# Substitutions in a nanobody directed at an SH3 domain-containing protein

The target was an SH3 domain-containing protein from *Planomonospora*.

Target sequence: MIFKRLAGTFTAAAIASGGFVALGTAATPAHAETVCAYKVRNVPSGNYLNVRRKPKKTSKVVDQIDPRYAVLGQCKLATANWRAVQGHKTITTGYVHKRYLKKVLKITR

Starting nanobody, numbered sequentially rather than by an antibody scheme: QLQLVESGGGLVQAGGSMRLSCAASRNIYLNYMGWHRQAPGKQRELVAKIDLLGTYYADSVKGRFTISRDNTKNTVYLQMNSLKVEDTAVYYCAAANVNELRNYWGQGTQVTVSS

This is the structural model for those sequences.
């Protein structure tokens, strides 16, 4: 009787029967999807926070964040000083320097 | 991977109401979901968004439009009341998940408000 287990978010499946041979499918580990919410800081009133294509200051701006509103981003930094976030104007995911963000909430599903 | 299908657009008289729907092909709980619109000759603009932190509305629609979502149906709605001729545009549903590093857009649905 053979039991299969799927890695990732799946329950390993079933079966065992009777005096012989088994085959299992490797399961992927369960994935808990996590996003973090950030308050914007260190942006002067009336300005936007630039979202960049690459995690560096000289990279092309691909979106902007209105600092009056919170932003969703990855909970882990993409590099030592840069965080992947979603911009507000074109909903483009890009990078901002961590100095402009304060984590306020972690959400796991 | 994520498909977004808008529905509910059409022709309506000024002062009327209309509800747009956006069906997603999978769970949208952690997503930014938004409605954008593009009038002829203009740039696409954010109309309303909903995420885990709340809702946002452009000043031009505040008090008239309501965004909501039903996570059990993977659907986002835009209720549009007191419609004006200047609300005439193609309305697009949009989604993003920062862990996927990409955006998803629907095909758009035309809303035409006649006087």
């Amino acid at each position: 009787m053979i039991f299969k287990r799927l890695a990732g978010t799946f329950t390993a499946a079933a079966i065992a029967s009777g005096g012989f041979v088994a085959l299992g499918t490797a399961a992927t580990p369960a994935h808990a999807e996590t996003v973090c919410a950030y308050k914007v800081r260190n942006v002067p009133s009336g300005n936007y926070l630039n979202v960049r294509r690459k995690p560096k200051k000289t990279s092309k701006v691909v979106d902007q964040i209105d600092p009056r509103y919170a932003v969703l981003g990855q909970c882990k930094l993409a590099t030592a000083n840069w965080r992947a976030v979603q911009g507000h104007k074109t909903i483009t995911t890009g990078y901002v320097h961590k100095r402009y963000l304060k984590k306020v909430l972690k959400i796991t599903r | 991977q994520l498909q977004l299908v808008e529905s509910g657009g059409g022709l309506v008289q000024a002062g009327g109401s209309m509800r747009l729907s956006c069906a997603a092909s999978r769970n949208i709980y952690l997503n930014y979901m938004g409605w954008h619109r593009q009038a002829p000759g203009k740039q696409r603009e954010l109309v309303a968004k909903i995420d885990l932190l709340g809702t946002y509305y452009a000043d031009s629609v505040k008090g008239r439009f309501t965004i909501s979502r039903d996570n059990t149906k993977n659907t986002v709605y835009l209720q549009m009341n007191s419609l004006k001729v200047e609300d005439t545009a193609v309305y697009y549903c949009a989604a993003a998940n920062v862990n996927e590093l990409r955006n998803y857009w629907g095909q758009g649905t035309q809303v035409t408000v006649s006087s």

All structures and all effects of sequence changes were inferred from computational predictions, and none was measured.

## 1. Serine at position 103

Relative to the starting design, serine in place of Asn103 left the predicted association about the same. This CDR3 asparagine had only grazed target Ile91, Thr92 and Thr93, whereas the shorter serine hydrogen-bonded to the Ile91 backbone. The new bond brought no evident net benefit, and the starting design was retained.

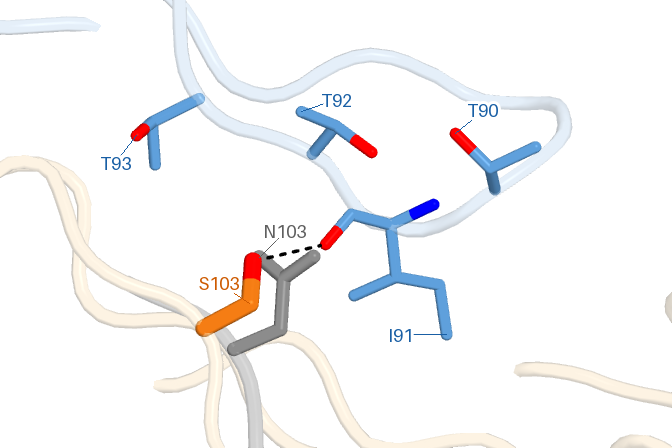
Binder Asn103 (gray) and its serine replacement (orange), with target Thr90, Ile91, Thr92 and Thr93 (blue). Only one of the repeated predictions is pictured each time, with dashes for its possible hydrogen bonds; the description keeps to bonds found in a majority of the models.

## 2. Phenylalanine at position 27

With phenylalanine in place of Asn27, engagement was predicted to be greatly impaired. The CDR1 asparagine had rested against target Arg109, but the ring found no lasting partner. The binder shifted, and its Leu30 lost contact with target Glu33 and Val35, suggesting that the added bulk disturbed the seating of the loop. Asn27 was retained.

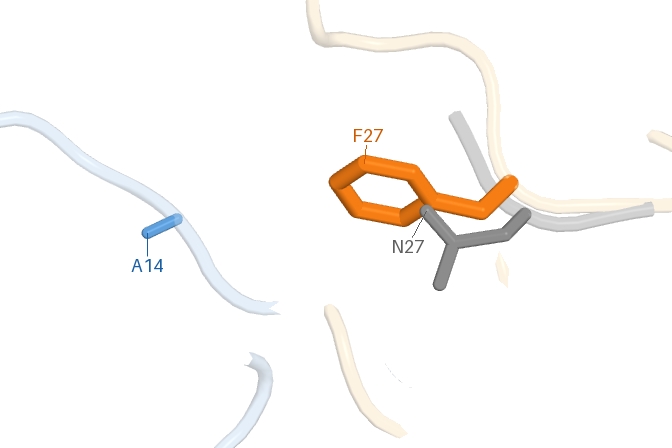
Phenylalanine in place of binder Asn27, with target Ala14 and the old binder superimposed on the new pose.

## 3. Methionine at position 32

Bearing methionine in place of Tyr32, the binder was predicted to bind more strongly. Both CDR1 side chains lay against target Gln86 and Ile91, but the pose shifted: binder Leu53 gained target Val71, while binder Val98 lost target Val35. The flexible, nonpolar methionine may have fitted against Ile91 more easily than the rigid ring. This variant became the best design so far.

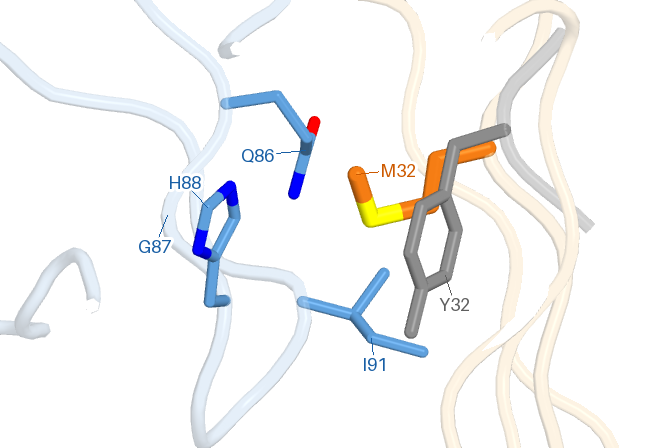
Methionine in place of binder Tyr32, with target Gln86, Gly87, His88 and Ile91.

## 4. Proline at position 96

Introducing proline in place of Ala96 left a much weaker predicted binder. The CDR3 alanine had sat against target Gln86 and Ile91, and the variant could not be placed reliably on the target. Proline restricts the backbone and removes its amide hydrogen, either of which could have distorted the loop. Ala96 was kept.

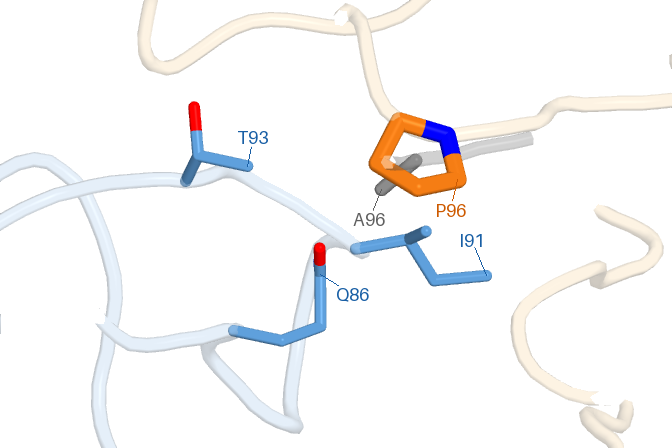
Proline in place of binder Ala96, superimposed on the earlier pose, with target Gln86, Ile91 and Thr93.

## 5. Threonine at position 99

The variant with threonine in place of Asn99 was predicted to engage the target about as strongly as the best design so far. The CDR3 asparagine had hydrogen-bonded to the backbone of target Thr34, whereas threonine only brushed Thr34, Val35 and Gln74. That bond was apparently dispensable, or was offset by a new contact between binder Tyr56 and target Tyr69. Threonine was not adopted.

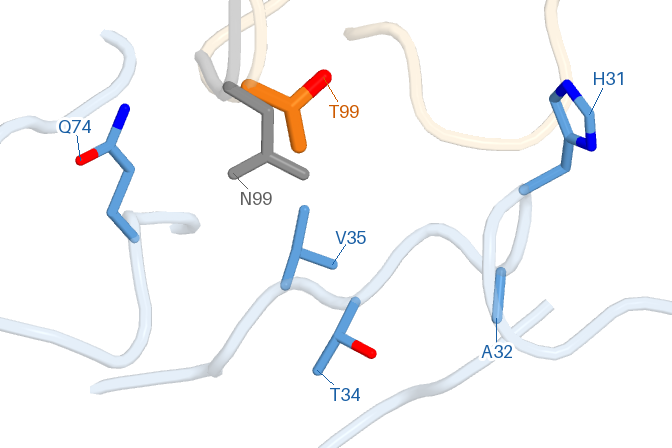
Threonine in place of binder Asn99, with target Thr34, Val35 and Gln74.

## 6. Methionine at position 103

Relative to the best design so far, methionine in place of Asn103 weakened the predicted association. In the Met32 background, the asparagine hydrogen-bonded to the backbone of target Thr93. Methionine instead lay against target Ile91, the pose shifted, and binder Ala96 lost its own Ile91 contact. Contacts gained elsewhere apparently did not compensate, and Asn103 stayed.

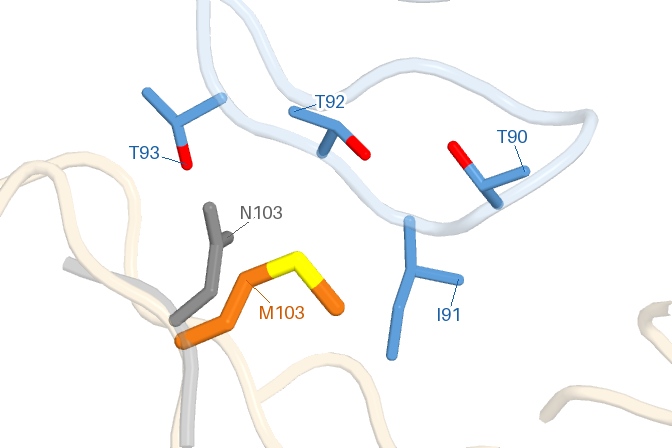
Methionine in place of binder Asn103, with target Thr90 through Thr93.

## 7. Proline at position 101

With proline in place of Leu101, engagement was expected to be roughly preserved. The CDR3 leucine had only skimmed target Gln74, Ala84, Thr93 and Tyr95, and proline made no persistent contact. Leucine therefore probably contributed little, although it remained in the design.

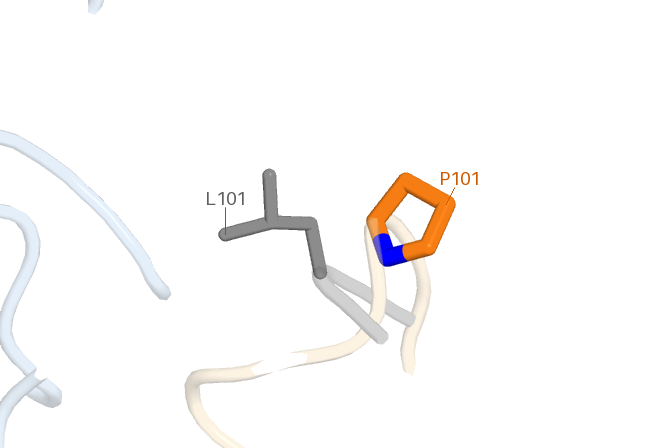
Proline in place of binder Leu101, with the old binder superimposed on the new pose and no target residue near enough to draw.

## 8. Leucine at position 103

Bearing leucine in place of Asn103, the binder was predicted to bind less strongly. Like methionine, leucine exchanged the hydrogen bond to target Thr93 for contact with target Ile91, which binder Ala96 again lost. Together with the tolerated serine, this suggested a preference for a small polar side chain able to bond to the target backbone. Leucine was discarded.

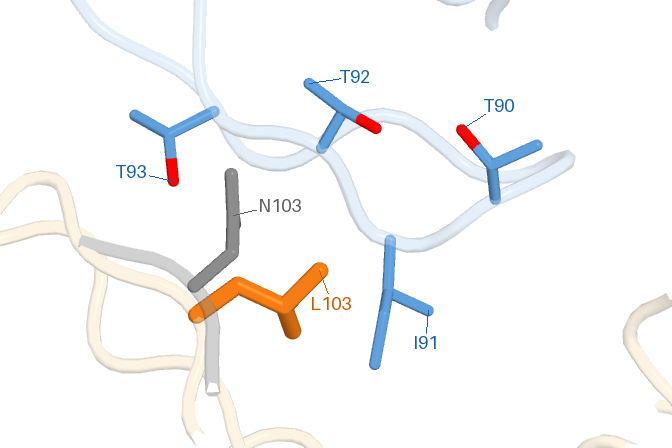
Leucine in place of binder Asn103, with target Thr90 through Thr93.

## 9. Tryptophan at position 94

Introducing tryptophan in place of Ala94 produced a far weaker predicted binder. The alanine, at the base of CDR3, had lightly touched target Ile91. No dependable pose emerged for the variant, so its contacts could not explain the result, but the indole may have been too large for the space. Ala94 was retained.

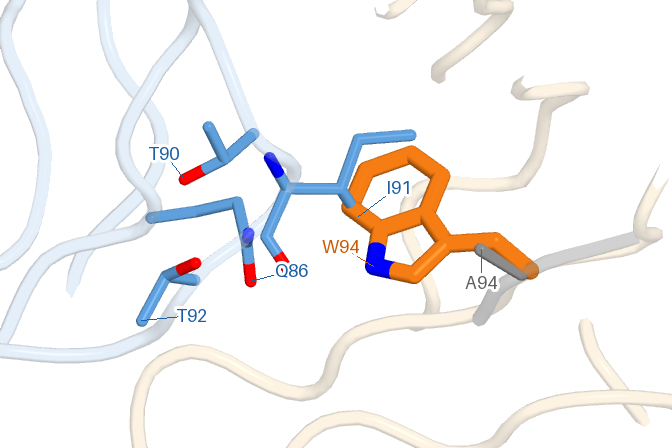
Tryptophan in place of binder Ala94, superimposed on the earlier pose, with target Gln86, Thr90, Ile91 and Thr92.

## 10. Positions 29, 53 and 98

The variant with arginine in place of Tyr29, asparagine in place of Leu53 and leucine in place of Val98 was predicted to engage the target much less strongly than the best design so far. In CDR1, Arg29 still lay against target Arg109, bringing like charges together. In CDR2, Asn53 hydrogen-bonded to the backbone of target Ala70 but gave up leucine's contacts with target Ala37, Val71 and Leu72. In CDR3, Leu98 kept the backbone bond to target Gln74, while its packing moved from target Gln74 and Ala84 toward Val35, Leu72 and Gln86. Repulsion, lost nonpolar contact or crowding could each have contributed, and none of the substitutions was kept.

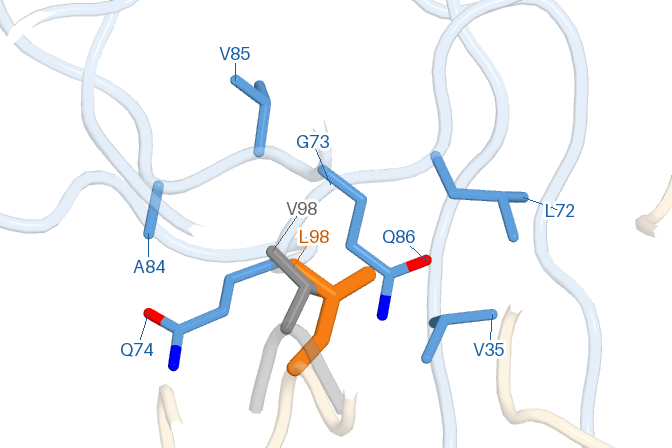
Leucine in place of binder Val98, with target Val35, Leu72 through Gln74 and Ala84 through Gln86, and the old binder superimposed on the new pose.

## 11. Positions 30, 34 and 49

With arginine in place of Leu30, leucine in place of Gly34 and glutamine in place of Lys49, engagement was predicted to be severely impaired. In CDR1, Leu30 had contacted target Glu33, Val35 and Arg109, and Gly34 had grazed target Ile91; in CDR2, Lys49 had rested against target His88. The variant's placement was too uncertain to trace the loss to any one substitution, and all were discarded.

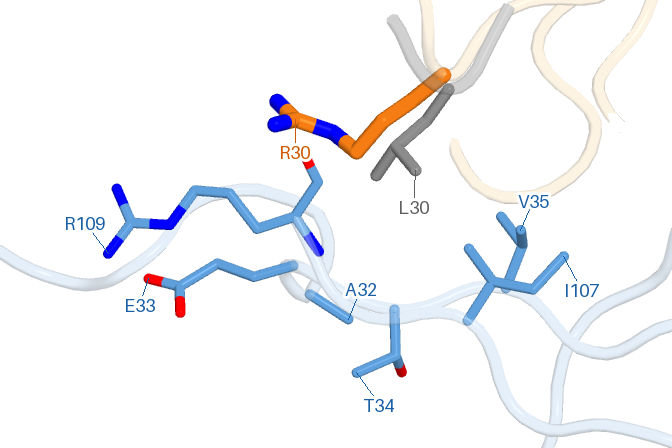
Arginine in place of binder Leu30, superimposed on the earlier pose, with target Glu33, Val35, Ile107 and Arg109.

## 12. Valine at position 101

Bearing valine in place of Leu101, the binder had essentially unchanged predicted affinity. Valine settled against target Tyr95, which leucine had only skimmed, and binder Asn99 and Arg102 gained backbone hydrogen bonds to target Gln74 and Thr93, respectively. These additions brought no discernible advantage, and Leu101 remained.

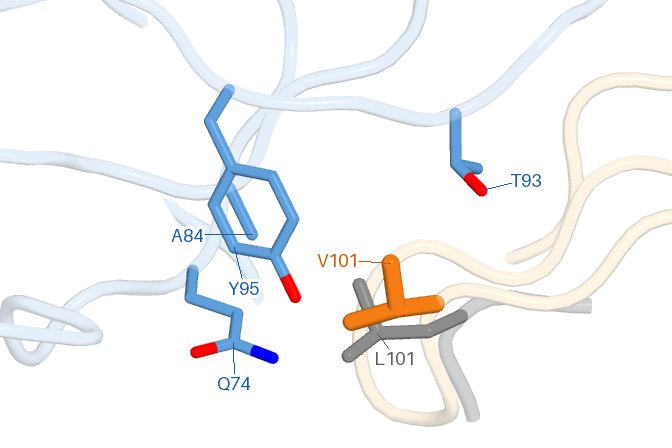
Valine in place of binder Leu101, with target Gln74, Ala84, Thr93 and Tyr95.

## 13. Isoleucine at position 52

Introducing isoleucine in place of Leu52 gave a stronger predicted binder. This CDR2 residue kept its contact with target Ile107 and now also reached target Leu72, while binder Asn99 gained a hydrogen bond to target Glu33. Branching closer to the backbone may have suited the nonpolar surface of these target strands. The variant became the best design so far.

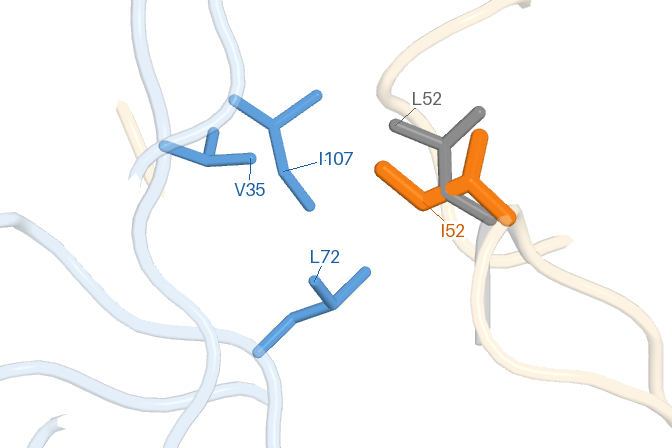
Isoleucine in place of binder Leu52, with target Val35, Leu72 and Ile107.

## 14. Alanine at position 99

The variant with alanine in place of Asn99 was predicted to engage the target less strongly than the best design so far. Alanine touched target Glu33 and made a backbone bond to target Gln74, but lacked asparagine's hydrogen bonds to Glu33 and the Thr34 backbone. Threonine had been tolerated before the Glu33 bond appeared, so that bond may have made asparagine more valuable. Asn99 was kept.

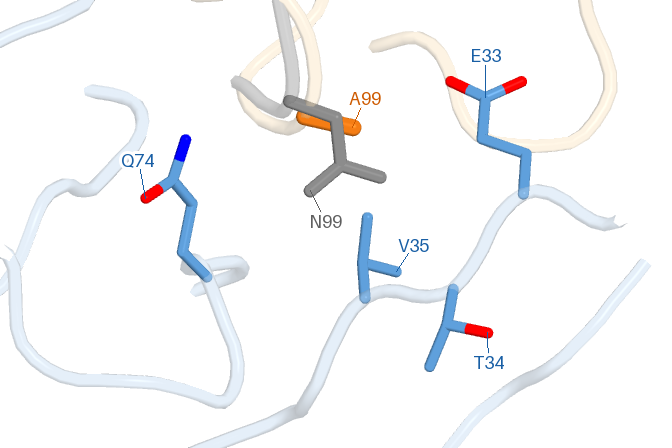
Alanine in place of binder Asn99, with target Glu33, Thr34, Val35 and Gln74, and the old binder superimposed on the new pose.

## 15. Positions 27, 30 and 56

Relative to the best design so far, serine in place of Asn27, phenylalanine in place of Leu30 and glycine in place of Tyr56 together strengthened the predicted association. Phe30 kept leucine's contacts with target Glu33, Val35 and Arg109 and extended to Ile107 and Thr108. Ser27 retained only a glancing contact with Arg109, and Gly56 in CDR2 lost tyrosine's faint contact with target Tyr69. The broader aromatic surface at position 30 was a plausible cause, although it was not isolated. All three substitutions were carried forward.

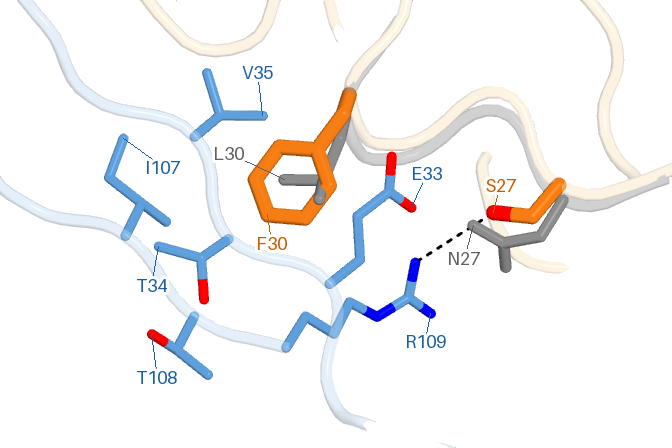
Phenylalanine in place of binder Leu30 and serine in place of binder Asn27, with target Glu33 through Val35 and Ile107 through Arg109.

## 16. Positions 34 and 103

With tryptophan in place of Gly34 and leucine in place of Asn103, engagement was expected to be greatly impaired. Trp34 lay against target Ile91, but the pose shifted, separating binder Leu46 from target Lys89 and Ile91, and binder Lys49 from target His88. Leu103 lost asparagine's contacts with target Thr92 and Thr93. Leucine had already been unfavorable alone, and tryptophan may have added crowding. Neither was kept.

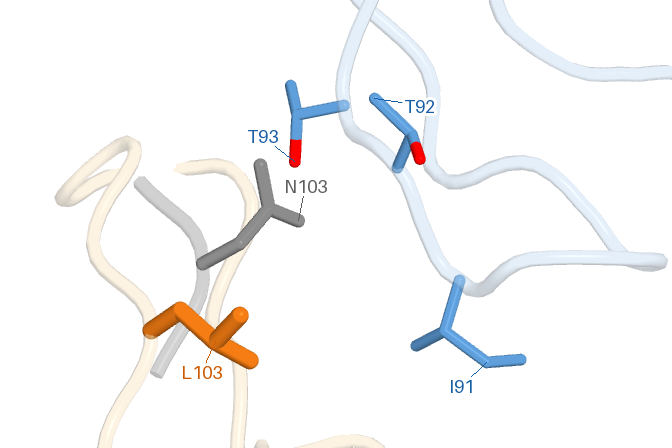
Leucine in place of binder Asn103, with target Ile91, Thr92 and Thr93.

## 17. Positions 31 and 101

Bearing aspartate in place of Asn31 and asparagine in place of Leu101, the binder was predicted to bind more strongly. Position 31 in CDR1 only brushed target Gln86 before and after, whereas Asn101 replaced leucine's loose contacts with a hydrogen bond to target Thr93. Elsewhere, binder His36 bonded to the backbone of target Lys89, and binder Lys49 and Ala94 reached target Tyr69 and Ile91, respectively. A polar partner for Thr93 may have supplied what proline and valine could not, but a contribution from Asp31 could not be excluded. Both substitutions were carried forward.

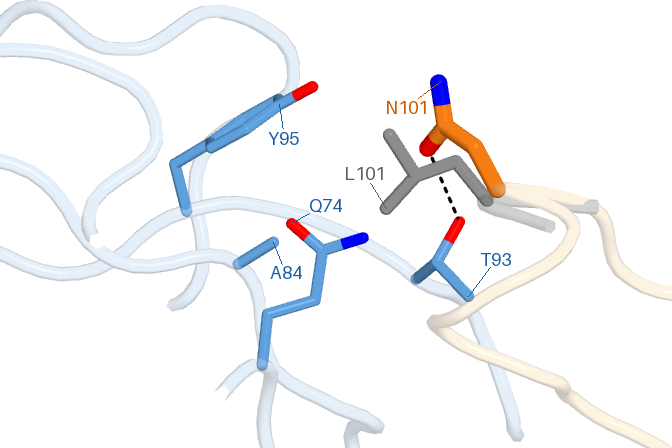
Asparagine in place of binder Leu101, with target Gln74, Ala84, Thr93 and Tyr95.

## 18. Glycine at position 30

Introducing glycine in place of Phe30 left a much weaker predicted binder. Contacts with target Glu33, Val35 and Ile107 through Arg109 disappeared, as did a backbone hydrogen bond to target Gln86, leaving only a light touch on target Leu72. This supported an anchoring role for the side chain, although glycine may also have loosened the loop. Phe30 was retained.

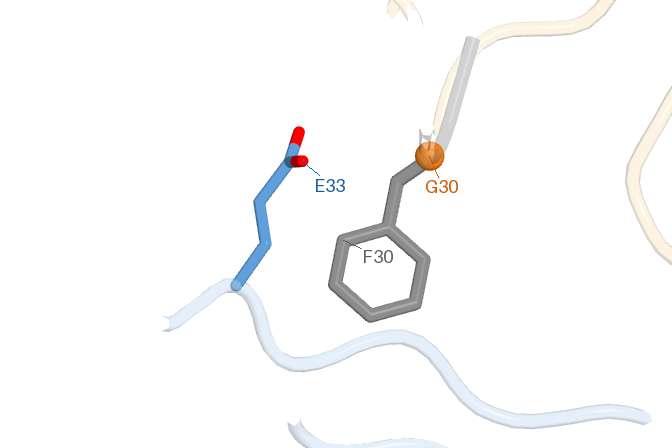
Glycine in place of binder Phe30, with target Glu33 and the old binder superimposed on the new pose.

## The resulting design

The best design overall came from trial 17 and was predicted to bind far more strongly than the starting nanobody, with a confidently modelled interface. It differed from the start by Ser27, Phe30, Asp31, Met32, Ile52, Gly56 and Asn101.

Final sequence: QLQLVESGGGLVQAGGSMRLSCAASRSIYFDMMGWHRQAPGKQRELVAKIDILGTGYADSVKGRFTISRDNTKNTVYLQMNSLKVEDTAVYYCAAANVNENRNYWGQGTQVTVSS

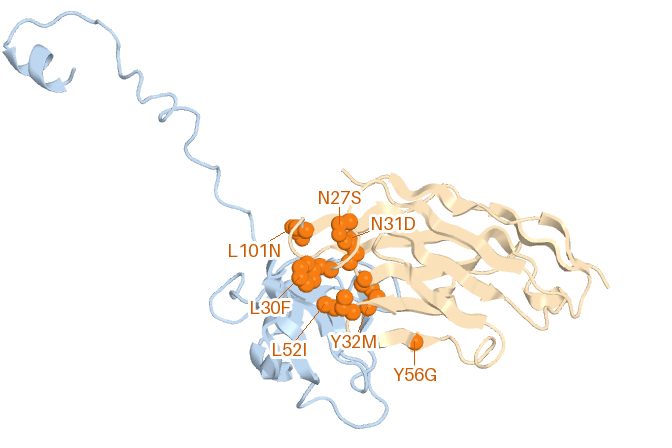
The final complex, with the target in pale blue, the binder in pale orange and side chains that differ from the start as orange spheres.

## What the predictions favored

The predictions favored well-fitted nonpolar side chains on the target's strands. Binder position 30 called for a large hydrophobic residue, with phenylalanine spanning target Val35 and Ile107 through Arg109, and position 52 favored isoleucine against target Leu72 and Ile107. Binder Leu53 covered target Ala37 and Ala70 through Leu72, while binder Val98 combined packing with backbone bonds to target Gln74 and Gln86, although neither was varied alone.

Around the target's His88 to Ile91 loop, the favored binder had flexible Met32 and small residues at positions 34, 94 and 96, supported by Lys49 and framework His36 and Leu46. In the latter part of CDR3, it had compact polar side chains: Asn99 facing target Glu33 and Thr34, and Asn101 and Asn103 facing target Thr93 and Thr92.

The predictions argued against glycine at binder position 30, phenylalanine at 27, tryptophan at 94, proline at 96, alanine at 99, and methionine or leucine at 103. Bulky residues at 34, arginine at 29 or 30, and a polar residue at 53 were also suspect, though only on the evidence of combined substitutions.